Stepwise edits to a minibinder against RimM

The target was the ribosome maturation factor RimM from Desulfovibrio: MAKHICLGQITRPHGVRGEVCVDWYAEDTAYLDGEIFLEFPDGSARTFAVRSWRPHKNGLLVCLEGVNDRNAAELLRGVQVCVARESLPELSDNEAYIEDLFGRRVVLADGTEVAVLHHIEMPAGQMLFALRDAEWEYLFPAREEFIVSLQDPIVIDPPQGLLETCRIPLQK

The starting binder had 83 residues: HREKRIYIYFLGLEMEMTPREFVGLRVMTPEELQEFFEDQLGVDELSEEQKKQVDEFLEYIKGLPEVLESDEEEVVIIFQPNQ

The two are predicted to dock like this:
Amino acid sequence: MAKHICLGQITRPHGVRGEVCVDWYAEDTAYLDGEIFLEFPDGSARTFAVRSWRPHKNGLLVCLEGVNDRNAAELLRGVQVCVARESLPELSDNEAYIEDLFGRRVVLADGTEVAVLHHIEMPAGQMLFALRDAEWEYLFPAREEFIVSLQDPIVIDPPQGLLETCRIPLQK
Amino acid sequence: HREKRIYIYFLGLEMEMTPREFVGLRVMTPEELQEFFEDQLGVDELSEEQKKQVDEFLEYIKGLPEVLESDEEEVVIIFQPNQ
Repeated sequence: MAKHICLGQITRPHGVRGEVCVDWYAEDTAYLDGEIFLEFPDGSARTFAVRSWRPHKNGLLVCLEGVNDRNAAELLRGVQVCVARESLPELSDNEAYIEDLFGRRVVLADGTEVAVLHHIEMPAGQMLFALRDAEWEYLFPAREEFIVSLQDPIVIDPPQGLLETCRIPLQK
Repeated sequence: HREKRIYIYFLGLEMEMTPREFVGLRVMTPEELQEFFEDQLGVDELSEEQKKQVDEFLEYIKGLPEVLESDEEEVVIIFQPNQ
């Protein structure tokens, strides 16, 4: 069990002074009043102090200590914003952390098997569920209108054609 | 294995993207893509002409299924406004 819970993801730089756009998954932003953990693709985590943050459009703009220009912010694209699991309040019965969804089967509303949720990523600032079967990886947009249930199995209801638009062949 | 690369030239920006990032653009609404480019350009709001160009760009990339399905290691997309 990971000691950190990912509550957001850095999606893209904003401007030229090192701000980053963050998609924030949690309802509570108090976790940003101090230090956070950035979890990098190699599995390492580094602590950063948050100098400031503010709401911006569909997410947050965050200014991190030591991230002072666009080139530095660009290196953080896709990095997960995490907090210690112990610091989280107890979840209600209807809530789940996103990392707890990994490995669940994903089906259509009619029960048709689609794939298994492997992970979540934020390419170009879009929250995408990476669903995998033997041949394809579907980068499925995790929008409320397309998701019927996040239980087990996860139930989705995409518009016609979306799965074909968002898939990439698995390479061998 | 080297990942396929997608190079996009649009609105004076030069963007190098992975297939995963390209899917991220293709699944945006027009408003989301406008906001994406507002952030990339560092402006509060695109001009009305730029918004139309972004909407046309979105329609264009949605019509390119071969970008993700082809065997080519590099794909270059140049979307120039008229002028």

The site involved two binder helices and the loop between them. On helix 1, R20 formed salt bridges with target E121 and E137, V23 lay against target L139, C166 and I168, and V27 met target Q126 and P141. Loop residue M28 rested on target A124 and Q126. On helix 2, the acidic E32, E38 and D39 paired with target R143, K57 and R12, respectively.

All structures and outcomes here were predictions, with no binding experiment behind them. Each step edited the template, meaning the best binder so far.

Step 1 was M28D, at the loop methionine that rested on target A124 and Q126. Predicted affinity fell, and the edit was dropped. The binder could no longer be placed reliably on the target. A short, charged aspartate was probably a poor substitute for a long nonpolar side chain beside an alanine.

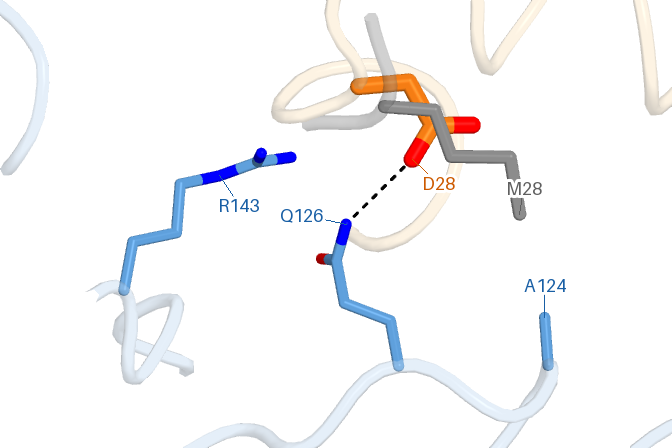
M28D, with the old side chain in gray, the new one in orange, and target A124, Q126 and R143 in blue. Here and below, any dashes link polar atoms that lie close in one sampled model; a bond that most other predictions lack is treated as absent in the text.

Step 2 made E69Y on helix 3, where the glutamate had no lasting contact with the target. The edit was computed to be unfavorable and was not kept. No dependable binding arrangement emerged, and the loss could not be traced to any contact of the old residue.

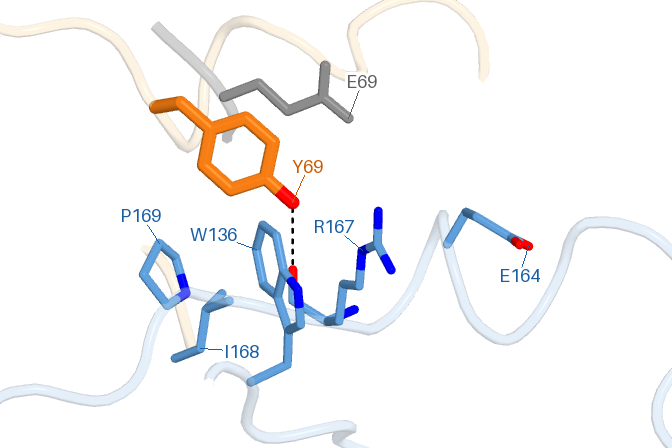
E69Y with target W136, E164, R167, I168 and P169.

Step 3 combined M28L+P65D. M28 touched target A124 and Q126, while P65 on helix 3 had no regular partner. The modelled interface deteriorated, so the template stood. The binder's position became uncertain. Branched leucine may have fitted the loop less well than flexible methionine, or the added charge may have been unwelcome, but the two effects could not be separated.

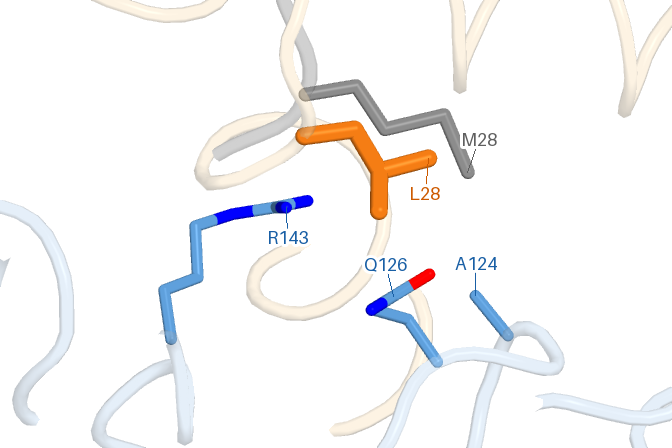
M28L beside target A124, Q126 and R143.

Step 4 was G24Q+E35S. G24 on helix 1 grazed target P123, A124, Q126 and L128, and E35 on helix 2 lay against target K57. The pair was predicted to be harmful and was discarded. The complex was left poorly defined. Glutamine may have crowded the space over the glycine, although removing an acid beside a lysine could also have mattered.

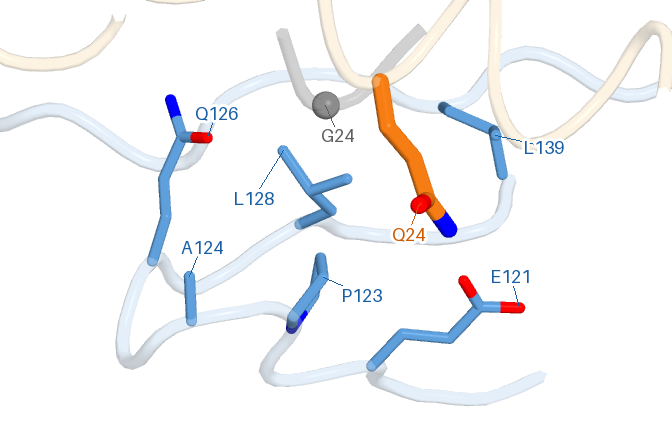
G24Q facing target P123, A124, Q126, L128 and their neighbors.

Step 5, R20H, replaced the arginine that bridged to target E121 and E137 and leaned on target L139. Predicted affinity was about unchanged, and the template kept R20. The histidine touched and hydrogen-bonded to target D69 instead, while binder V27, M28 and E35 lost contacts with target Q126, A124 and K57, respectively. This suggested a different way of docking, so the tie did not show that histidine could do the arginine's job.

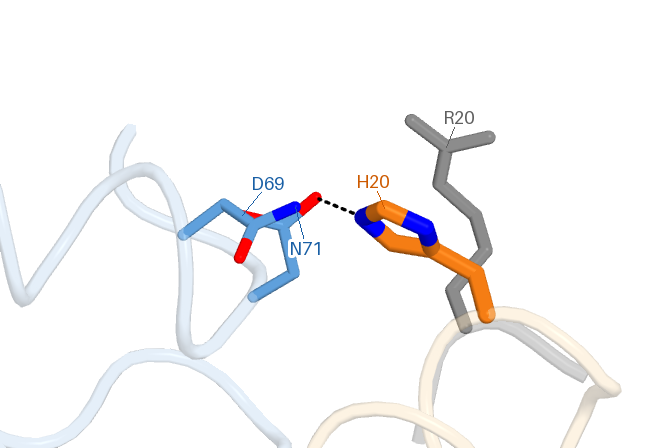
R20H near target D69 and N71, with the old binder laid onto the new pose.

Step 6 made P65N, at the helix 3 proline that lacked a steady target contact. Predicted affinity rose, and this design became the template. The asparagine only brushed target E164 and T165. Elsewhere, binder E69 reached target W136 and binder R20 reached target P123, while binder E38 lost its salt bridge to target K57 and binder D39 its packing against target R12. Proline restricts the backbone and has no amide hydrogen to donate, so replacing it may have let helix 3 settle differently against the target.

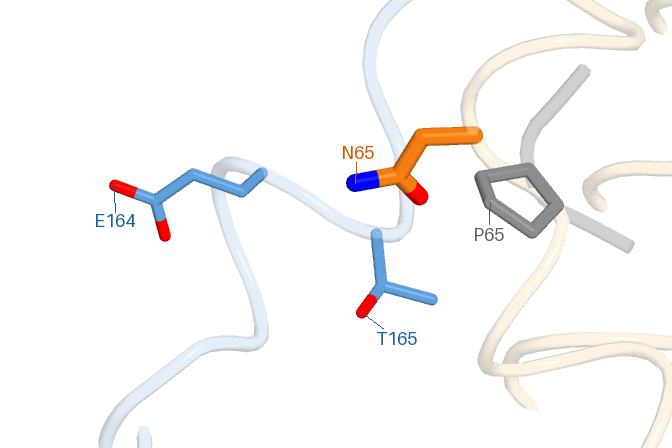
P65N next to target E164 and T165.

Step 7 was R26N on helix 1. The arginine lay along target T165 and hydrogen-bonded to its backbone. The modelled interface deteriorated, and R26 stayed. No trustworthy placement was obtained, but asparagine was plausibly too short to make the same bond.

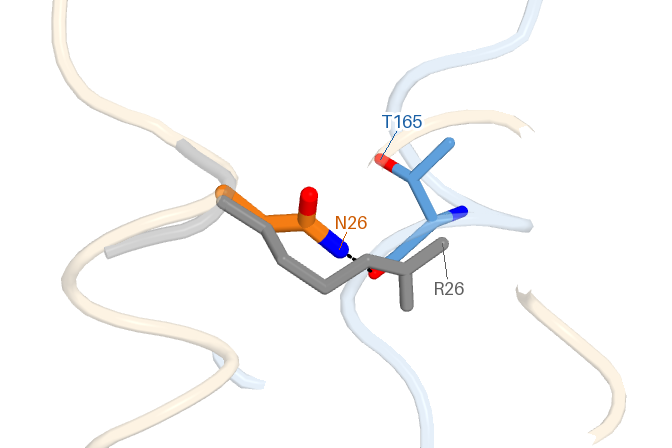
R26N beside target T165.

Step 8 put E32L+E35Y into helix 2. E32 held a salt bridge with target R143, and E35 made glancing contact with target K57 and N58. Predicted affinity fell sharply, and both edits were dropped. The binder had no well-defined position afterward. Trading two acids for bulky uncharged residues probably spoiled the match to this basic patch, though neither edit was tested alone.

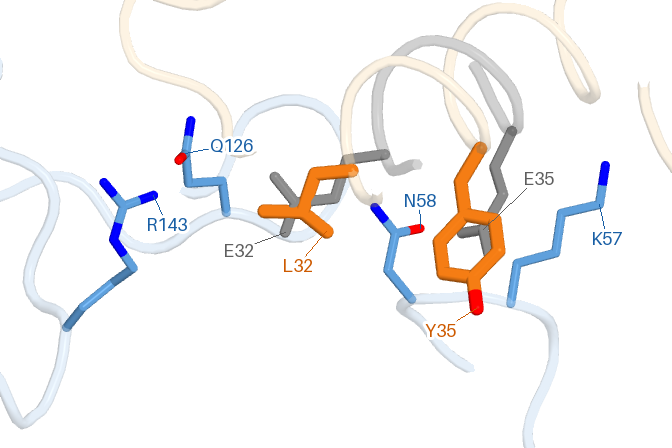
E32L+E35Y with target K57, N58, Q126 and R143.

Step 9 made E69Y again, now in the template carrying N65, where the glutamate touched target W136. The edit was computed to be favorable and was carried forward. The tyrosine lay against target W136 and R167, and it hydrogen-bonded to R167 and to the backbone of target E164. An aromatic ring tipped with a hydroxyl suits such a mixture of flat surfaces and polar groups. The contrast with step 2 suggested that P65N had first brought this position within useful reach.

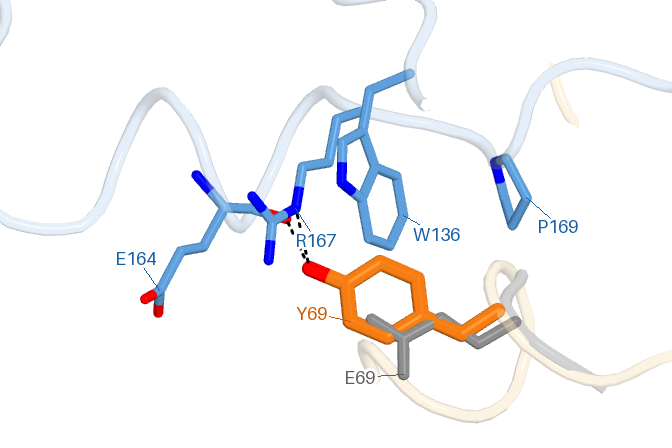
E69Y among target W136, E164, R167 and P169.

Step 10 was P19V, at a helix 1 proline in faint contact with target I168. The modelled interface deteriorated badly, and the template was unchanged. Valine did settle against I168, and binder V27 gained target L162 and C166. However, binder V23 lost I168, and binder Y69 lost its hydrogen bonds to target E164 and R167. The local gain seemed to come with a shift that cost more elsewhere.

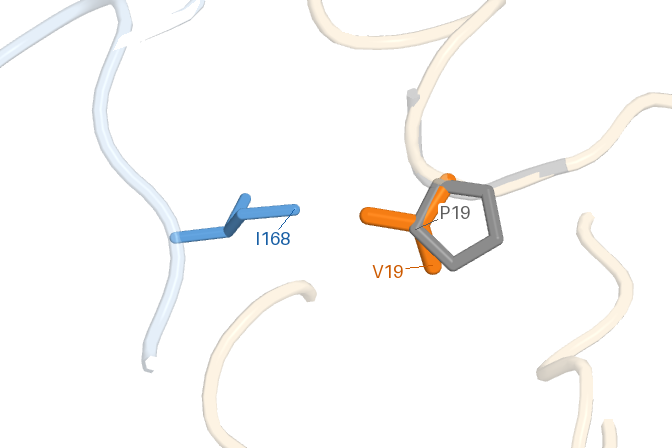
P19V near target I168, with the old binder laid onto the new pose.

Step 11 made L68M on helix 3, where leucine skimmed target T165, R167, I168 and P169. This was predicted to be helpful, and M68 entered the template. The methionine itself only grazed I168 and P169. Binder V27 gained target L162 and C166, while binder V23 lost target I168 and binder M28 lost target A124. The benefit was probably indirect, with an unbranched side chain allowing helix 1 to reseat while Y69 kept its bonds.

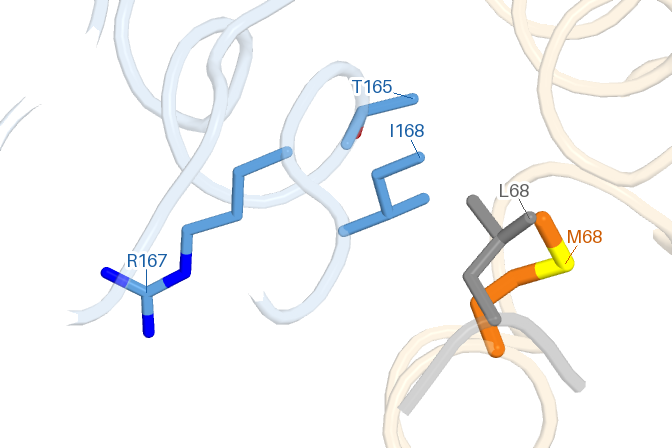
L68M with target T165, R167 and I168.

Step 12 was P19E, at a proline that by then had no persistent target contact. Predicted affinity rose, and the edit was kept. The glutamate lay against target I168, and binder H1 gained target P169. Valine had also reached I168, so neither that contact nor removing proline explained the gain by itself. Glutamate may have suited the helix better than beta-branched valine, although the two were tried in different templates.

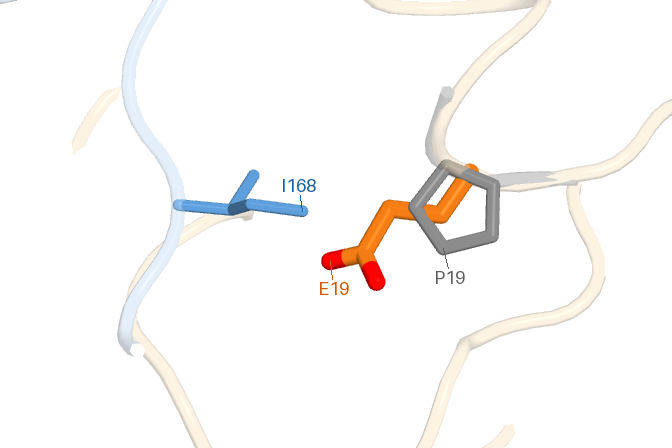
P19E near target I168, with the old binder laid onto the new pose.

Step 13 joined G24A+F36Y. G24 lightly touched target P123, A124, Q126 and L128, and F36 on helix 2 just reached A124. The modelled interface improved, and both edits passed into the template. Binder A24 now sat against target P123, whereas Y36 stayed as marginal as the phenylalanine had been. A methyl group may have filled a small gap and steadied the helix where glutamine was too large, but the credit could not be assigned to either edit alone.

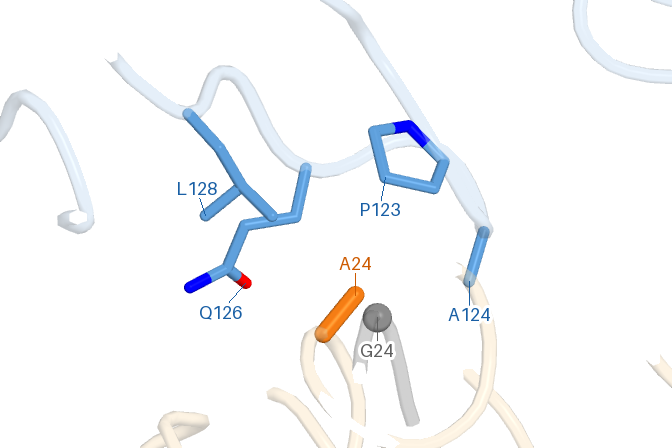
G24A facing target P123, A124, Q126 and L128.

Step 14 was R26H+Q40H. R26 still touched target T165 and bonded to its backbone, and Q40 on helix 2 brushed target R12. The pair was computed to be strongly unfavorable and was rejected. H26 touched T165 without the hydrogen bond, and H40 had no steady partner. Binder H1, V27 and Y69 also lost packing against target P169, L162 and R167, respectively. The missing backbone bond was a plausible cause, though Q40H may have contributed.

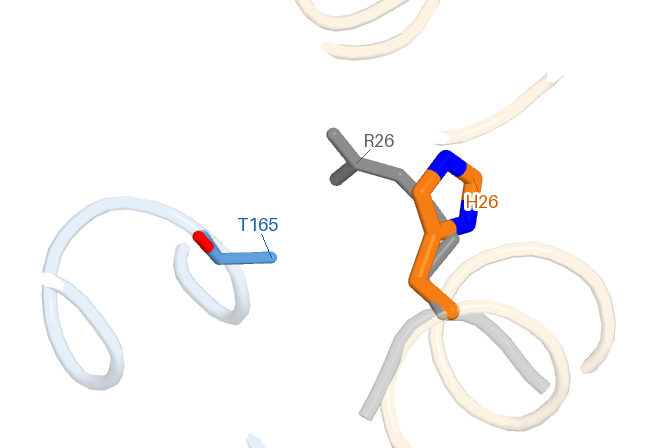
R26H beside target T165.

Step 15 made R26K alone, at the same arginine bonded to target T165. Predicted affinity fell steeply, so the template retained arginine. Lysine preserved the charge, the contact and the backbone hydrogen bond, and the only loss was the packing of binder R20 against target E121. The contacts did not explain so large a fall. Arginine's flat guanidinium group may have offered a geometry that none of its replacements could match.

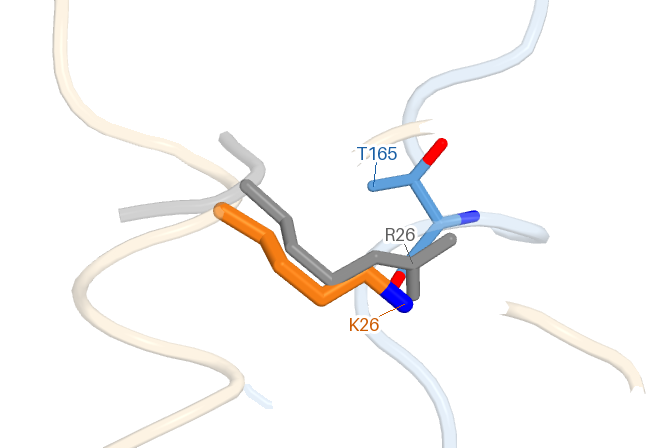
R26K beside target T165.

Step 16 combined R20Q+E35Q. R20 paired with target E121 and E137 and touched target L139, while E35 now hydrogen-bonded to target N58. The edits were predicted to be harmful and were not retained. Q20 lay against target P123 and L139 without the salt bridges, and Q35 had no lasting contact. Lost charge pairing at position 20 was a likely cost, but it could not be separated from the loss at position 35.

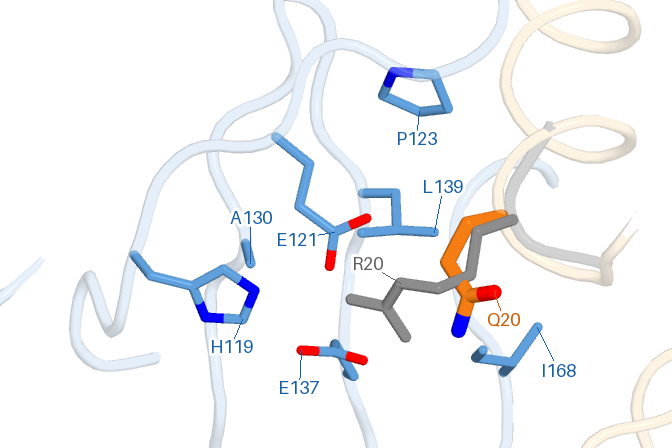
R20Q with target E121, P123, E137, L139 and nearby residues.

Step 17, M68L, restored leucine where methionine grazed target I168 and P169. The modelled interface deteriorated markedly, and M68 stayed. Target K172 now formed a backbone hydrogen bond with binder L68 and a salt bridge with binder E19, but it also came close to the like-charged binder K4. Binder R20 gained target P123, and binder H1 lost target P169. An awkward rearrangement around the target's C-terminal end may have outweighed the new bonds. As in step 11, methionine was preferred.

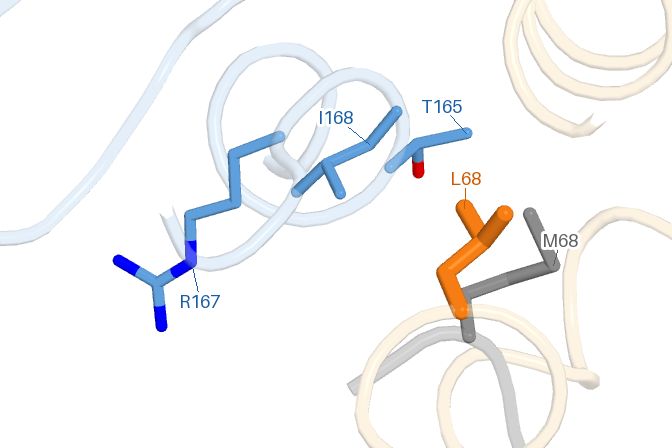
M68L with target T165, R167 and I168.

The best design was the template from step 13, carrying P19E+G24A+F36Y+P65N+L68M+E69Y. Its interface was modelled with confidence, and its predicted affinity was far above that of the start. Its sequence was: HREKRIYIYFLGLEMEMTEREFVALRVMTPEELQEYFEDQLGVDELSEEQKKQVDEFLEYIKGLNEVMYSDEEEVVIIFQPNQ

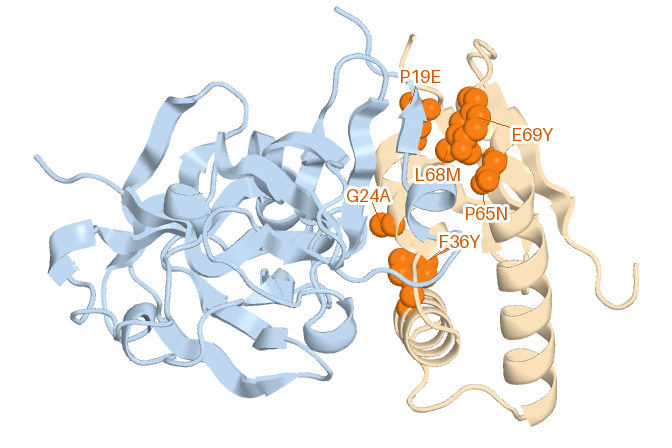
The whole final complex, with the target in pale blue, the binder in pale orange, and side chains that differ from the start as orange spheres.

Overall, the predictions favored a binder whose helix 1 presented compact nonpolar side chains: V23 against target L139 and C166, V27 against target P141, L162 and C166, and A24 against target P123. Arginines accompanied them, with R20 pairing with target E121 and E137 and R26 bonding to the backbone of target T165. Glutamate was preferred at binder position 19, and methionine remained the best residue tried at loop position 28. On helix 2, the favored design kept acids facing a basic and polar patch, with E32 at target R143, E35 at target N58, and D39 at target R12 and K57. On helix 3, the predictions favored methionine at 68 and tyrosine at 69 against target W136 and R167, the tyrosine helping only once N65 was present.

The predictions argued against replacing binder R26, even with lysine, and against valine at 19, aspartate at 28 or leucine at 68. Less certainly, because the edits came in pairs, they also disfavored a large side chain at 24, glutamine at 20 and removal of the helix 2 acids at 32 and 35.